# Side-chain replacements in a minibinder against a DNA ligase D 3'-phosphoesterase domain

The target, a DNA ligase D 3'-phosphoesterase domain-containing protein from Actinomycetes: MALNEYRRKRRSGRSPEPRGRQRSRRSGKRRREPHFVVQHHAARTDHYDFRLEIDGVLVSWAIPKGPSTSPKDKRMARRTEDHPLEYETFEGVIPEGEYGAGGVIVWDRGTYTNDSDYDMAEGIERGHLSFSLHGEKLQGGYALTRIRRGKDEAWLLVKRKDEDADARRNPVRSRPESVLSGRTLDELS

The starting 64-residue minibinder: MEARYIWIVSEYLDKFIREAEEKGLSDEEAIEYVARRGAKVAGKNEDLKELAYEVAKVVYRVLR

Structure prediction before any mutation:
Amino acid sequence: MALNEYRRKRRSGRSPEPRGRQRSRRSGKRRREPHFVVQHHAARTDHYDFRLEIDGVLVSWAIPKGPSTSPKDKRMARRTEDHPLEYETFEGVIPEGEYGAGGVIVWDRGTYTNDSDYDMAEGIERGHLSFSLHGEKLQGGYALTRIRRGKDEAWLLVKRKDEDADARRNPVRSRPESVLSGRTLDELS
Amino acid sequence: MEARYIWIVSEYLDKFIREAEEKGLSDEEAIEYVARRGAKVAGKNEDLKELAYEVAKVVYRVLR
């Protein structure tokens, strides 16, 4: 997993997005849980970006309808390029003409726990991840399952049946604001 | 596969799964139903038809 594709798409220097280092390493010691972030992106097509910290990068998916708290919902997720860890807190407006032009907010963030008996990098290779989110909006078990390999790799994101499942909630609608600033995408424009 | 395919499937998937549930279809019957309904949305786009089938299989064979 490398940041070459991320950087290639952002060569102009006009984007406010972080450039990103070489692969980030946690050298010397390890005592913290890995992070996740969900960013709401008002690009040409409005969507949510779901990102998991795995092996020093944010492994990323675009999810048109965003995450759900209902186990009945099967949310399409397109694998996108890996992002640098610094991107976790990015909010702003990407200028017209740049890759991904539009507003970005941090809709949710936190840590996660791997619920599988193999590590997350192996889960990516196998095409199945099982994890528990510890976010401000999203809590409890989720799974990502690959449908199709290839250039536009497709996955499904599903809420697992547990005590945090709630088919009556729709936080993408009821809690639209950033967990960092309290602002919505509309307030960025 | 174009990013548009993910959006197209996202627009119909919940509806066709619910329809299959309301009809009381078995998992294999639901695969055929959801895939067939998705294929109609795809029209002449063979790659999108294939995706519709792959999605239905994952829903009912993997995520059950």
């Amino acid at each position: 997993m490398a940041l070459n594709e991320y950087r290639r798409k952002r060569r102009s220097g006009r984007s406010p997005e972080p450039r990103g280092r070489q692969r980030s390493r946690r050298s010397g010691k390890r005592r913290r849980e890995p992070h996740f972030v969900v960013q709401h992106h008002a690009a040409r097509t409005d969507h949510y970006d779901f990102r998991l910290e795995i092996d020093g990068v944010l492994v990323s998916w675009a999810i048109p309808k965003g995450p759900s708290t209902s186990p009945k919902d099967k949310r399409m997720a397109r694998r996108t390029e890996d992002h640098p860890l610094e991107y976790e807190t990015f909010e702003g407006v990407i200028p017209e003409g740049e890759y991904g032009a539009g507003g970005v907010i941090v809709w949710d963030r936190g840590t996660y726990t791997n619920d599988s008996d193999y590590d997350m990098a192996e889960g990516i290779e196998r095409g199945h991840l099982s994890f528990s989110l510890h976010g401000e909006k999203l809590q409890g078990g989720y799974a990502l399952t690959r449908i199709r390999r290839g250039k536009d790799e497709a996955w499904l994101l599903v809420k697992r049946k547990d005590e945090d499942a709630d088919a009556r909630r729709n936080p993408v609608r009821s809690r639209p604001e950033s967990v960092l600033s309290g602002r919505t995408l509309d307030e960025l424009s | 596969m174009e990013a548009r395919y993910i959006w197209i499937v996202s627009e119909y998937l919940d509806k066709f799964i619910r329809e299959a549930e309301e009809k009381g279809l078995s998992d294999e019957e639901a695969i055929e139903y959801v895939a067939r309904r998705g294929a109609k949305v795809a029209g002449k786009n063979e790659d999108l038809k294939e995706l519709a089938y792959e999605v239905a299989k994952v829903v009912y064979r993997v995520l059950r």

The site combines nonpolar target residues (P64, M76, I147, L156) with charged ones, including K65, K74, R78 and R148. The binder meets it mainly through helices 1 and 3. All structures and binding effects described here come from computational prediction, and none from laboratory measurement. Each design makes one replacement in the parent, the best binder up to that point.

## Helices 1 and 3 and the target's strands

With I to S at position 6, predicted affinity for the target falls sharply. The parent's I6 rests against target P64, M76, R78 and A154, whereas the variant cannot be placed reliably. Small, polar serine probably leaves this largely nonpolar patch uncovered.

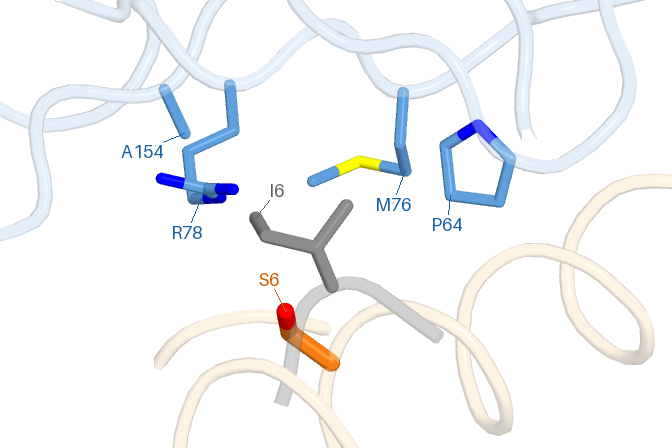
I to S at position 6, with the old side chain gray, the new one orange and target P64, M76, R78 and A154 blue. Here and below, any dashes link polar atoms that lie close in one sampled model; the text counts only contacts that most of the models share.

After V to D at position 58, the binder is expected to show a large loss in affinity. V58 lies against target I147 and L156, and aspartate yields no dependable complex, likely because burying a charge there is costly.

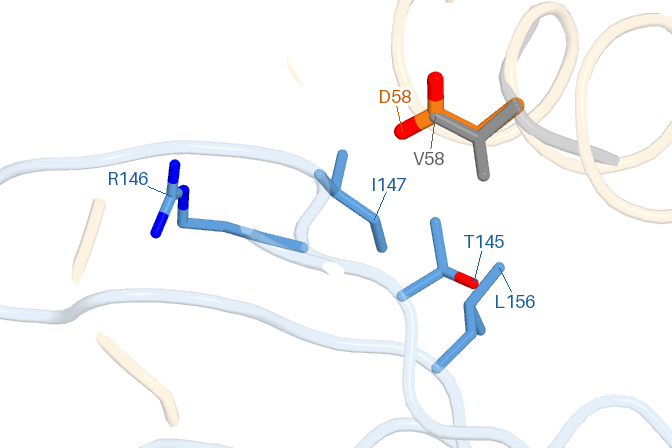
V to D at position 58, overlaid on the parent's pose, near target I147 and L156.

The design with E to V at position 54, set against the parent, is a much weaker predicted binder. Valine cannot form the salt bridge that E54 makes with target R148, and the binding mode becomes uncertain. The charge pair may help anchor helix 3.

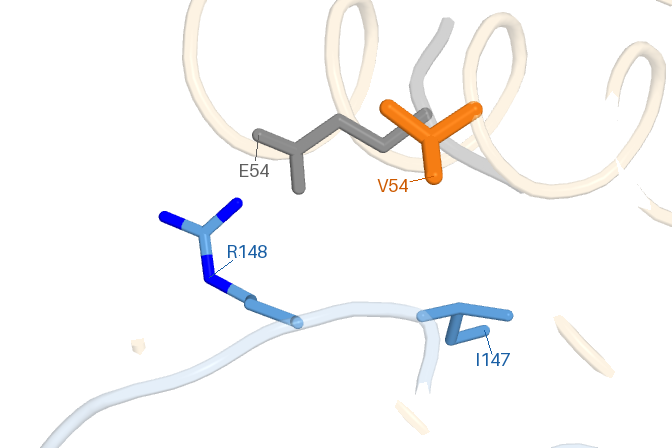
E to V at position 54, beside target I147 and R148.

With R to E at position 4, modelled affinity decreases. Neither side chain contacts the target consistently, so the effect seems indirect. Packing shifts along helix 3, and binder E54 loses its bridge to target R148.

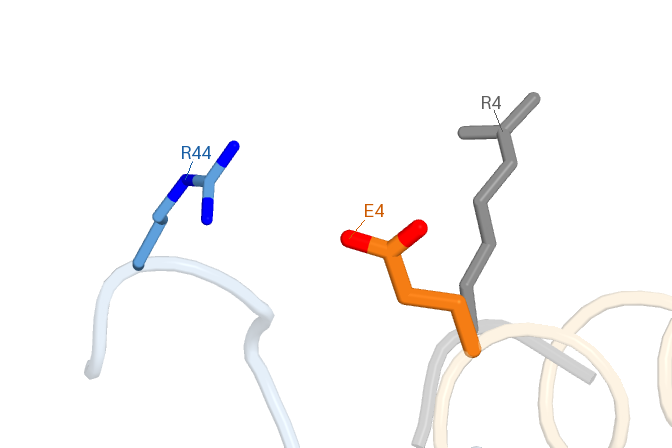
R to E at position 4, with target R44.

After E to K at position 50, the binder shows a predicted gain in affinity and becomes the parent. Both side chains only graze target R148, so the contacts do not explain the gain.

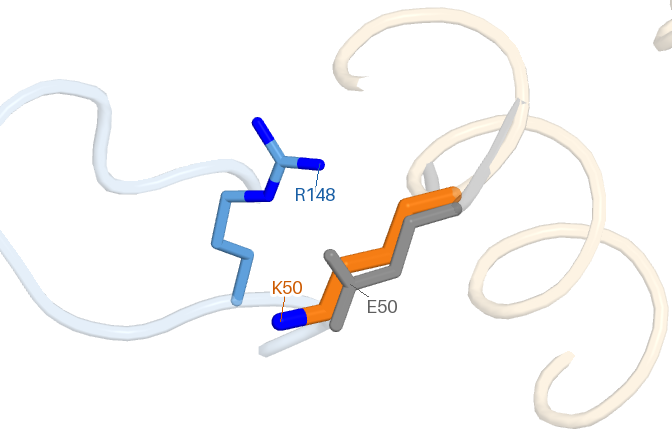
E to K at position 50, beside target R148.

The design with V to I at position 55 is computed to bind more weakly than its parent. Either residue meets target M76 and I147, but binder I6 now loses target P64, and binder E54 its bridge to target R148. The added bulk may nudge the helices out of place.

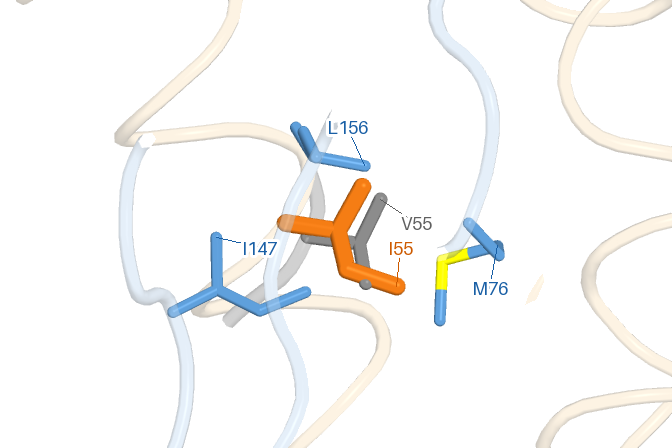
V to I at position 55, among target M76, I147 and L156.

## Helix 1 and the binder's N-terminus

With S to A at position 10, predicted affinity drops steeply. S10 sits against target P64, K65 and M76, and removing its hydroxyl leaves no convincing placement. This suggests that the polar group matters, although no hydrogen bond to the target is evident.

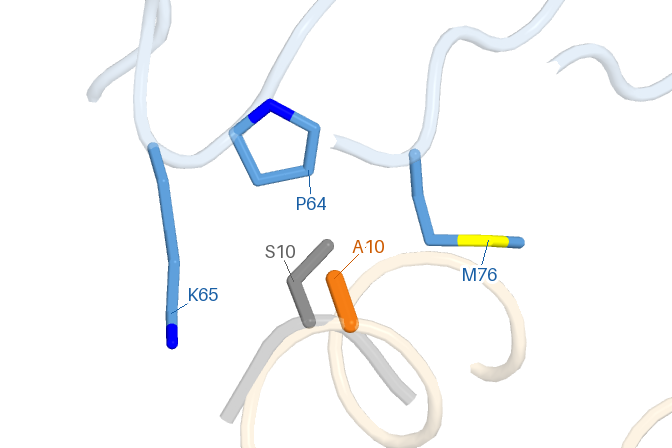
S to A at position 10, beside target P64, K65 and M76.

After E to R at position 2, the binder is expected to gain affinity, and R2 joins K50 in the parent. E2 only brushes target D152, while arginine lies against target K151. Removing a negative charge near that aspartate may help, as may the new packing.

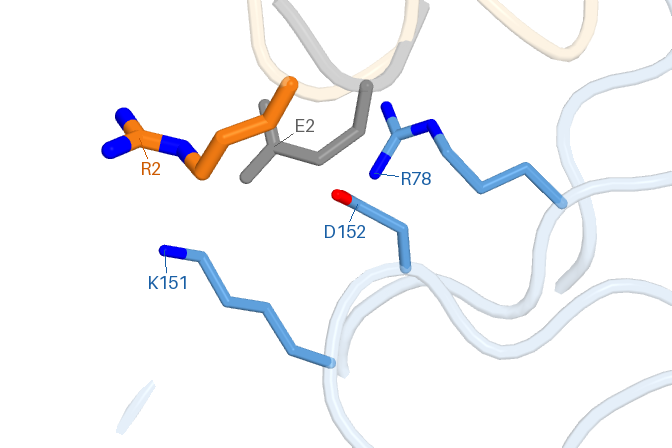
E to R at position 2, near target R78, K151 and D152.

Repeating S to A at position 10 in this new parent gives a far weaker predicted binder. Alanine keeps serine's contacts with target P64 and M76. However, binder D47 loses its backbone hydrogen bond to target R148 and binder E54 its salt bridge, suggesting a disturbance that reaches helix 3.

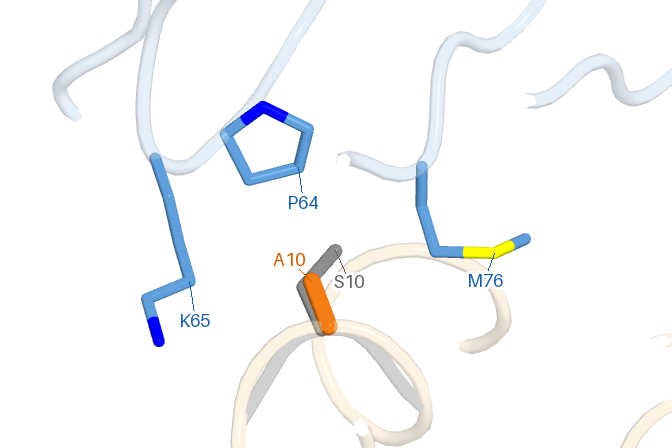
S to A at position 10, with target P64, K65 and M76.

## Around target K65, K74 and M76

With V to T at position 59, computed affinity declines. Threonine is close to valine in shape and keeps the contact with target K74. Its hydroxyl is probably a poorer match for the hydrocarbon part of that lysine.

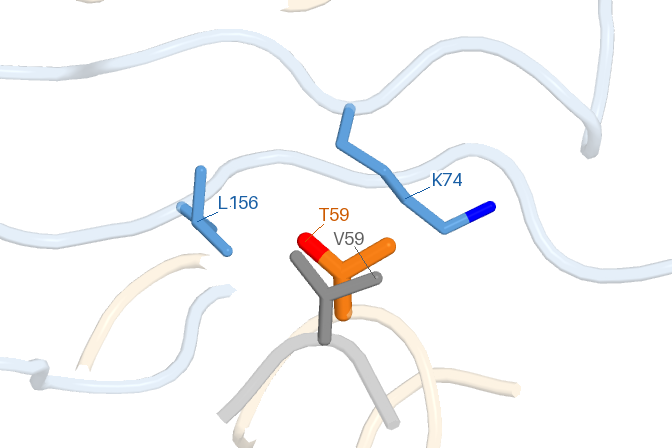
V to T at position 59, beside target K74 and L156.

After V to H at position 59, the binder shows a large predicted loss in affinity. Valine's contact with target K74 gives way to an uncertain binding mode. Histidine is both more polar and larger, which may explain why it fares worse than threonine.

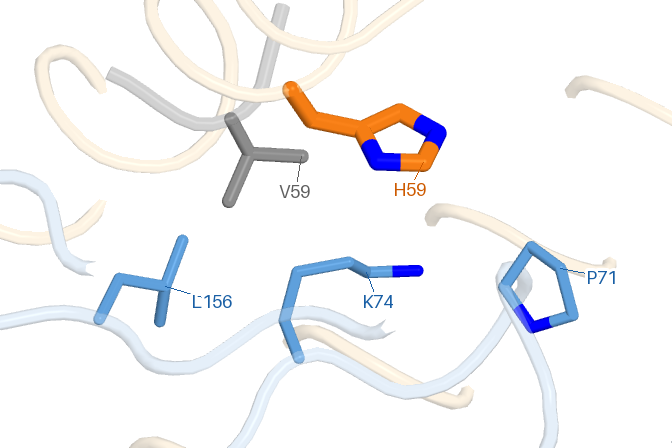
V to H at position 59, near target P71, K74 and L156.

The design with S to W at position 10 is modelled as a much weaker binder than the parent. No reliable complex emerges, probably because the indole ring cannot fit where serine meets target P64 and M76. Together with alanine, this points to a need for a small, polar residue.

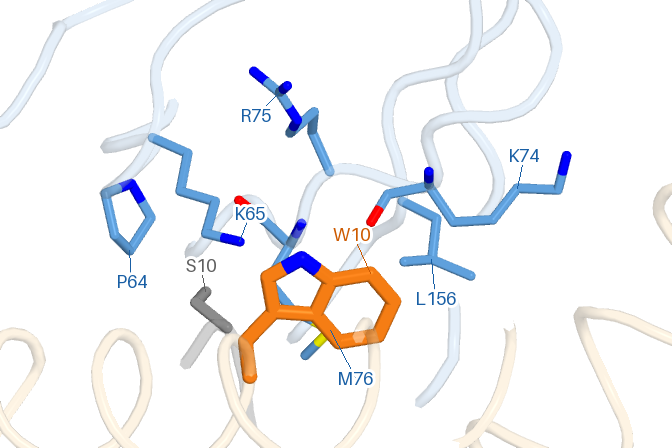
S to W at position 10, overlaid on the parent's pose, near target P64, K65, K74 and M76.

With D to S at position 14, expected affinity decreases greatly. D14 forms a salt bridge with target K65 while lying near the like-charged target D73. The serine variant has no well-defined placement, so the bridge seems to outweigh any repulsion.

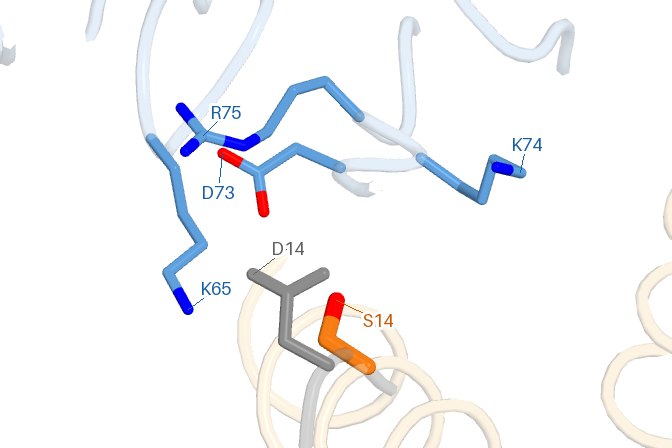
D to S at position 14, among target K65, D73, K74 and R75.

After D to E at position 14, the binder is predicted to lose much of its affinity. Glutamate keeps the bridge to target K65 and adds one to target R75, but binder I6 loses target A154 and binder E54 its bridge to target R148. The longer side chain may displace the binder.

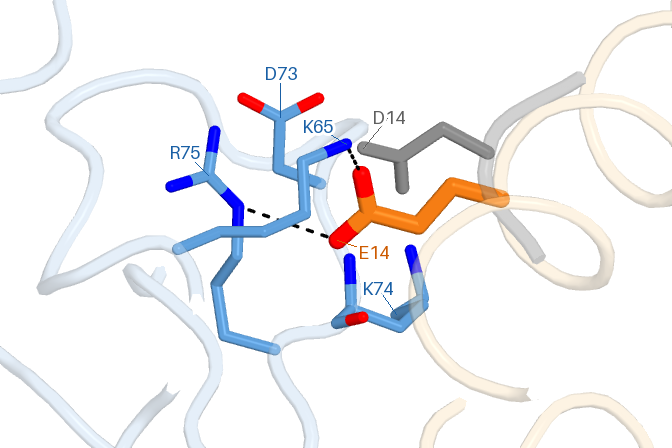
D to E at position 14, among target K65, D73, K74 and R75.

The design with I to R at position 6, set against the parent, is a far weaker computed binder. Isoleucine's fit against target P64, M76, R78 and A154 gives way to an unreliable placement. Like serine, arginine probably suits the nonpolar patch poorly, and it brings positive charge near target R78.

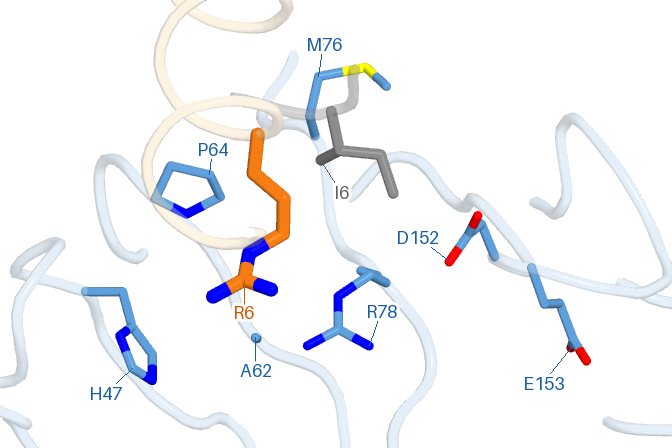
I to R at position 6, overlaid on the parent's pose, near target H47, P64, M76 and R78.

With V to I at position 55, now in the parent carrying R2, predicted affinity falls markedly. Contacts with target M76 and I147 persist, while binder I6 separates from target A154. Crowding is again plausible, though this small change hardly explains so large a loss.

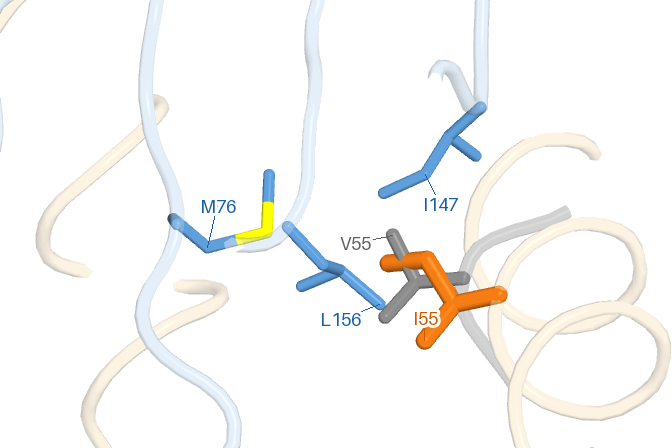
V to I at position 55, with target M76, I147 and L156.

After I to L at position 17, the binder shows a modelled gain in affinity, and L17 is carried forward. Both isomers lean on target K74. Leucine's branching may fit better or favor the helix, but the contacts reveal no cause.

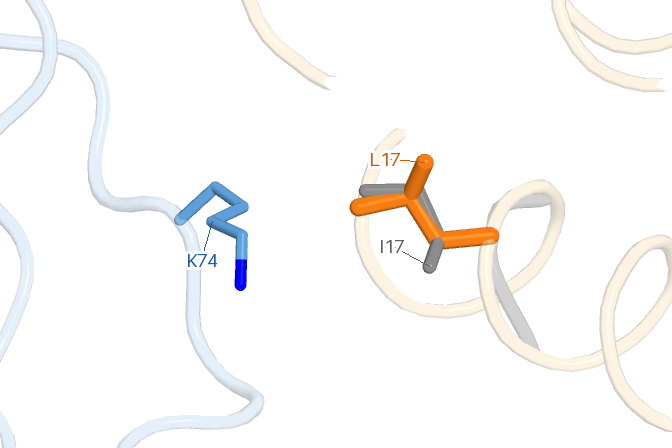
I to L at position 17, beside target K74.

Repeating D to E at position 14 in the L17 parent gives a weaker predicted binder. Glutamate again bridges target K65 and R75, where aspartate bridges only the lysine, and both stay near target D73. The shorter acid's geometry appears to matter more than an extra bridge.

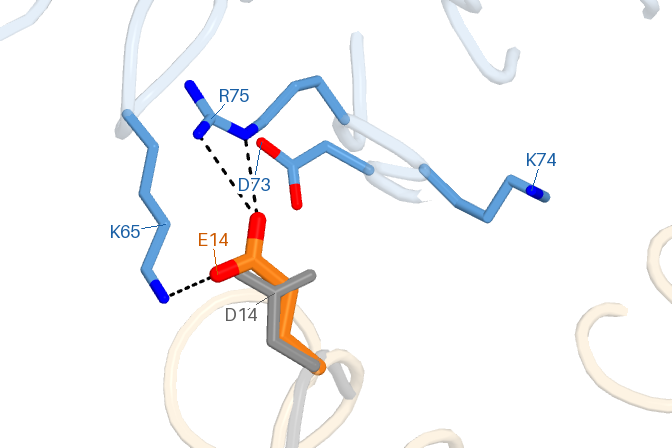
D to E at position 14, with target K65, D73, K74 and R75.

## The whole interface

The best design combines E to R at position 2, I to L at position 17 and E to K at position 50, and is predicted to bind far better than the starting binder.

Its sequence: MRARYIWIVSEYLDKFLREAEEKGLSDEEAIEYVARRGAKVAGKNEDLKKLAYEVAKVVYRVLR

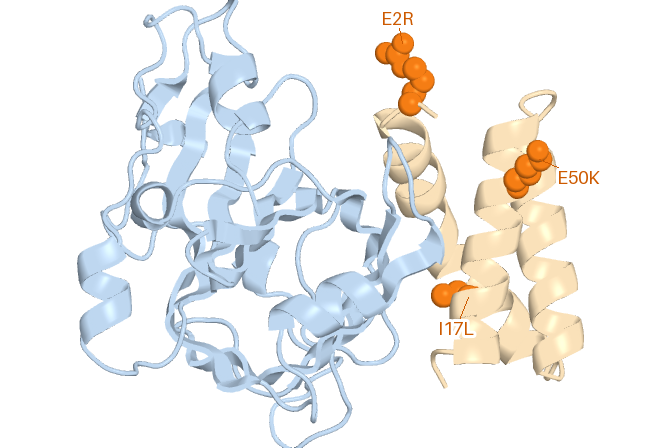
The final complex, with the target pale blue, the binder pale orange and the side chains that differ from the start as orange spheres.

The predictions favor a closely fitted nonpolar center: binder I6 against target P64 and M76, and binder V55, V58 and V59 across target M76, I147, L156 and K74. Alongside it, they favor serine at binder position 10, aspartate at 14 facing target K65, and glutamate at 54 facing target R148. Binder W7 and D47 also contact the target, but their preferences are untested.

The predicted gains come from positions with little target contact, which favor arginine at 2, leucine at 17 and lysine at 50. The predictions argue against polar or charged residues at 6, 58 and 59, extra bulk at 10 and 55, removing the hydroxyl at 10, lengthening the acid at 14, and giving up the salt bridge at either 14 or 54.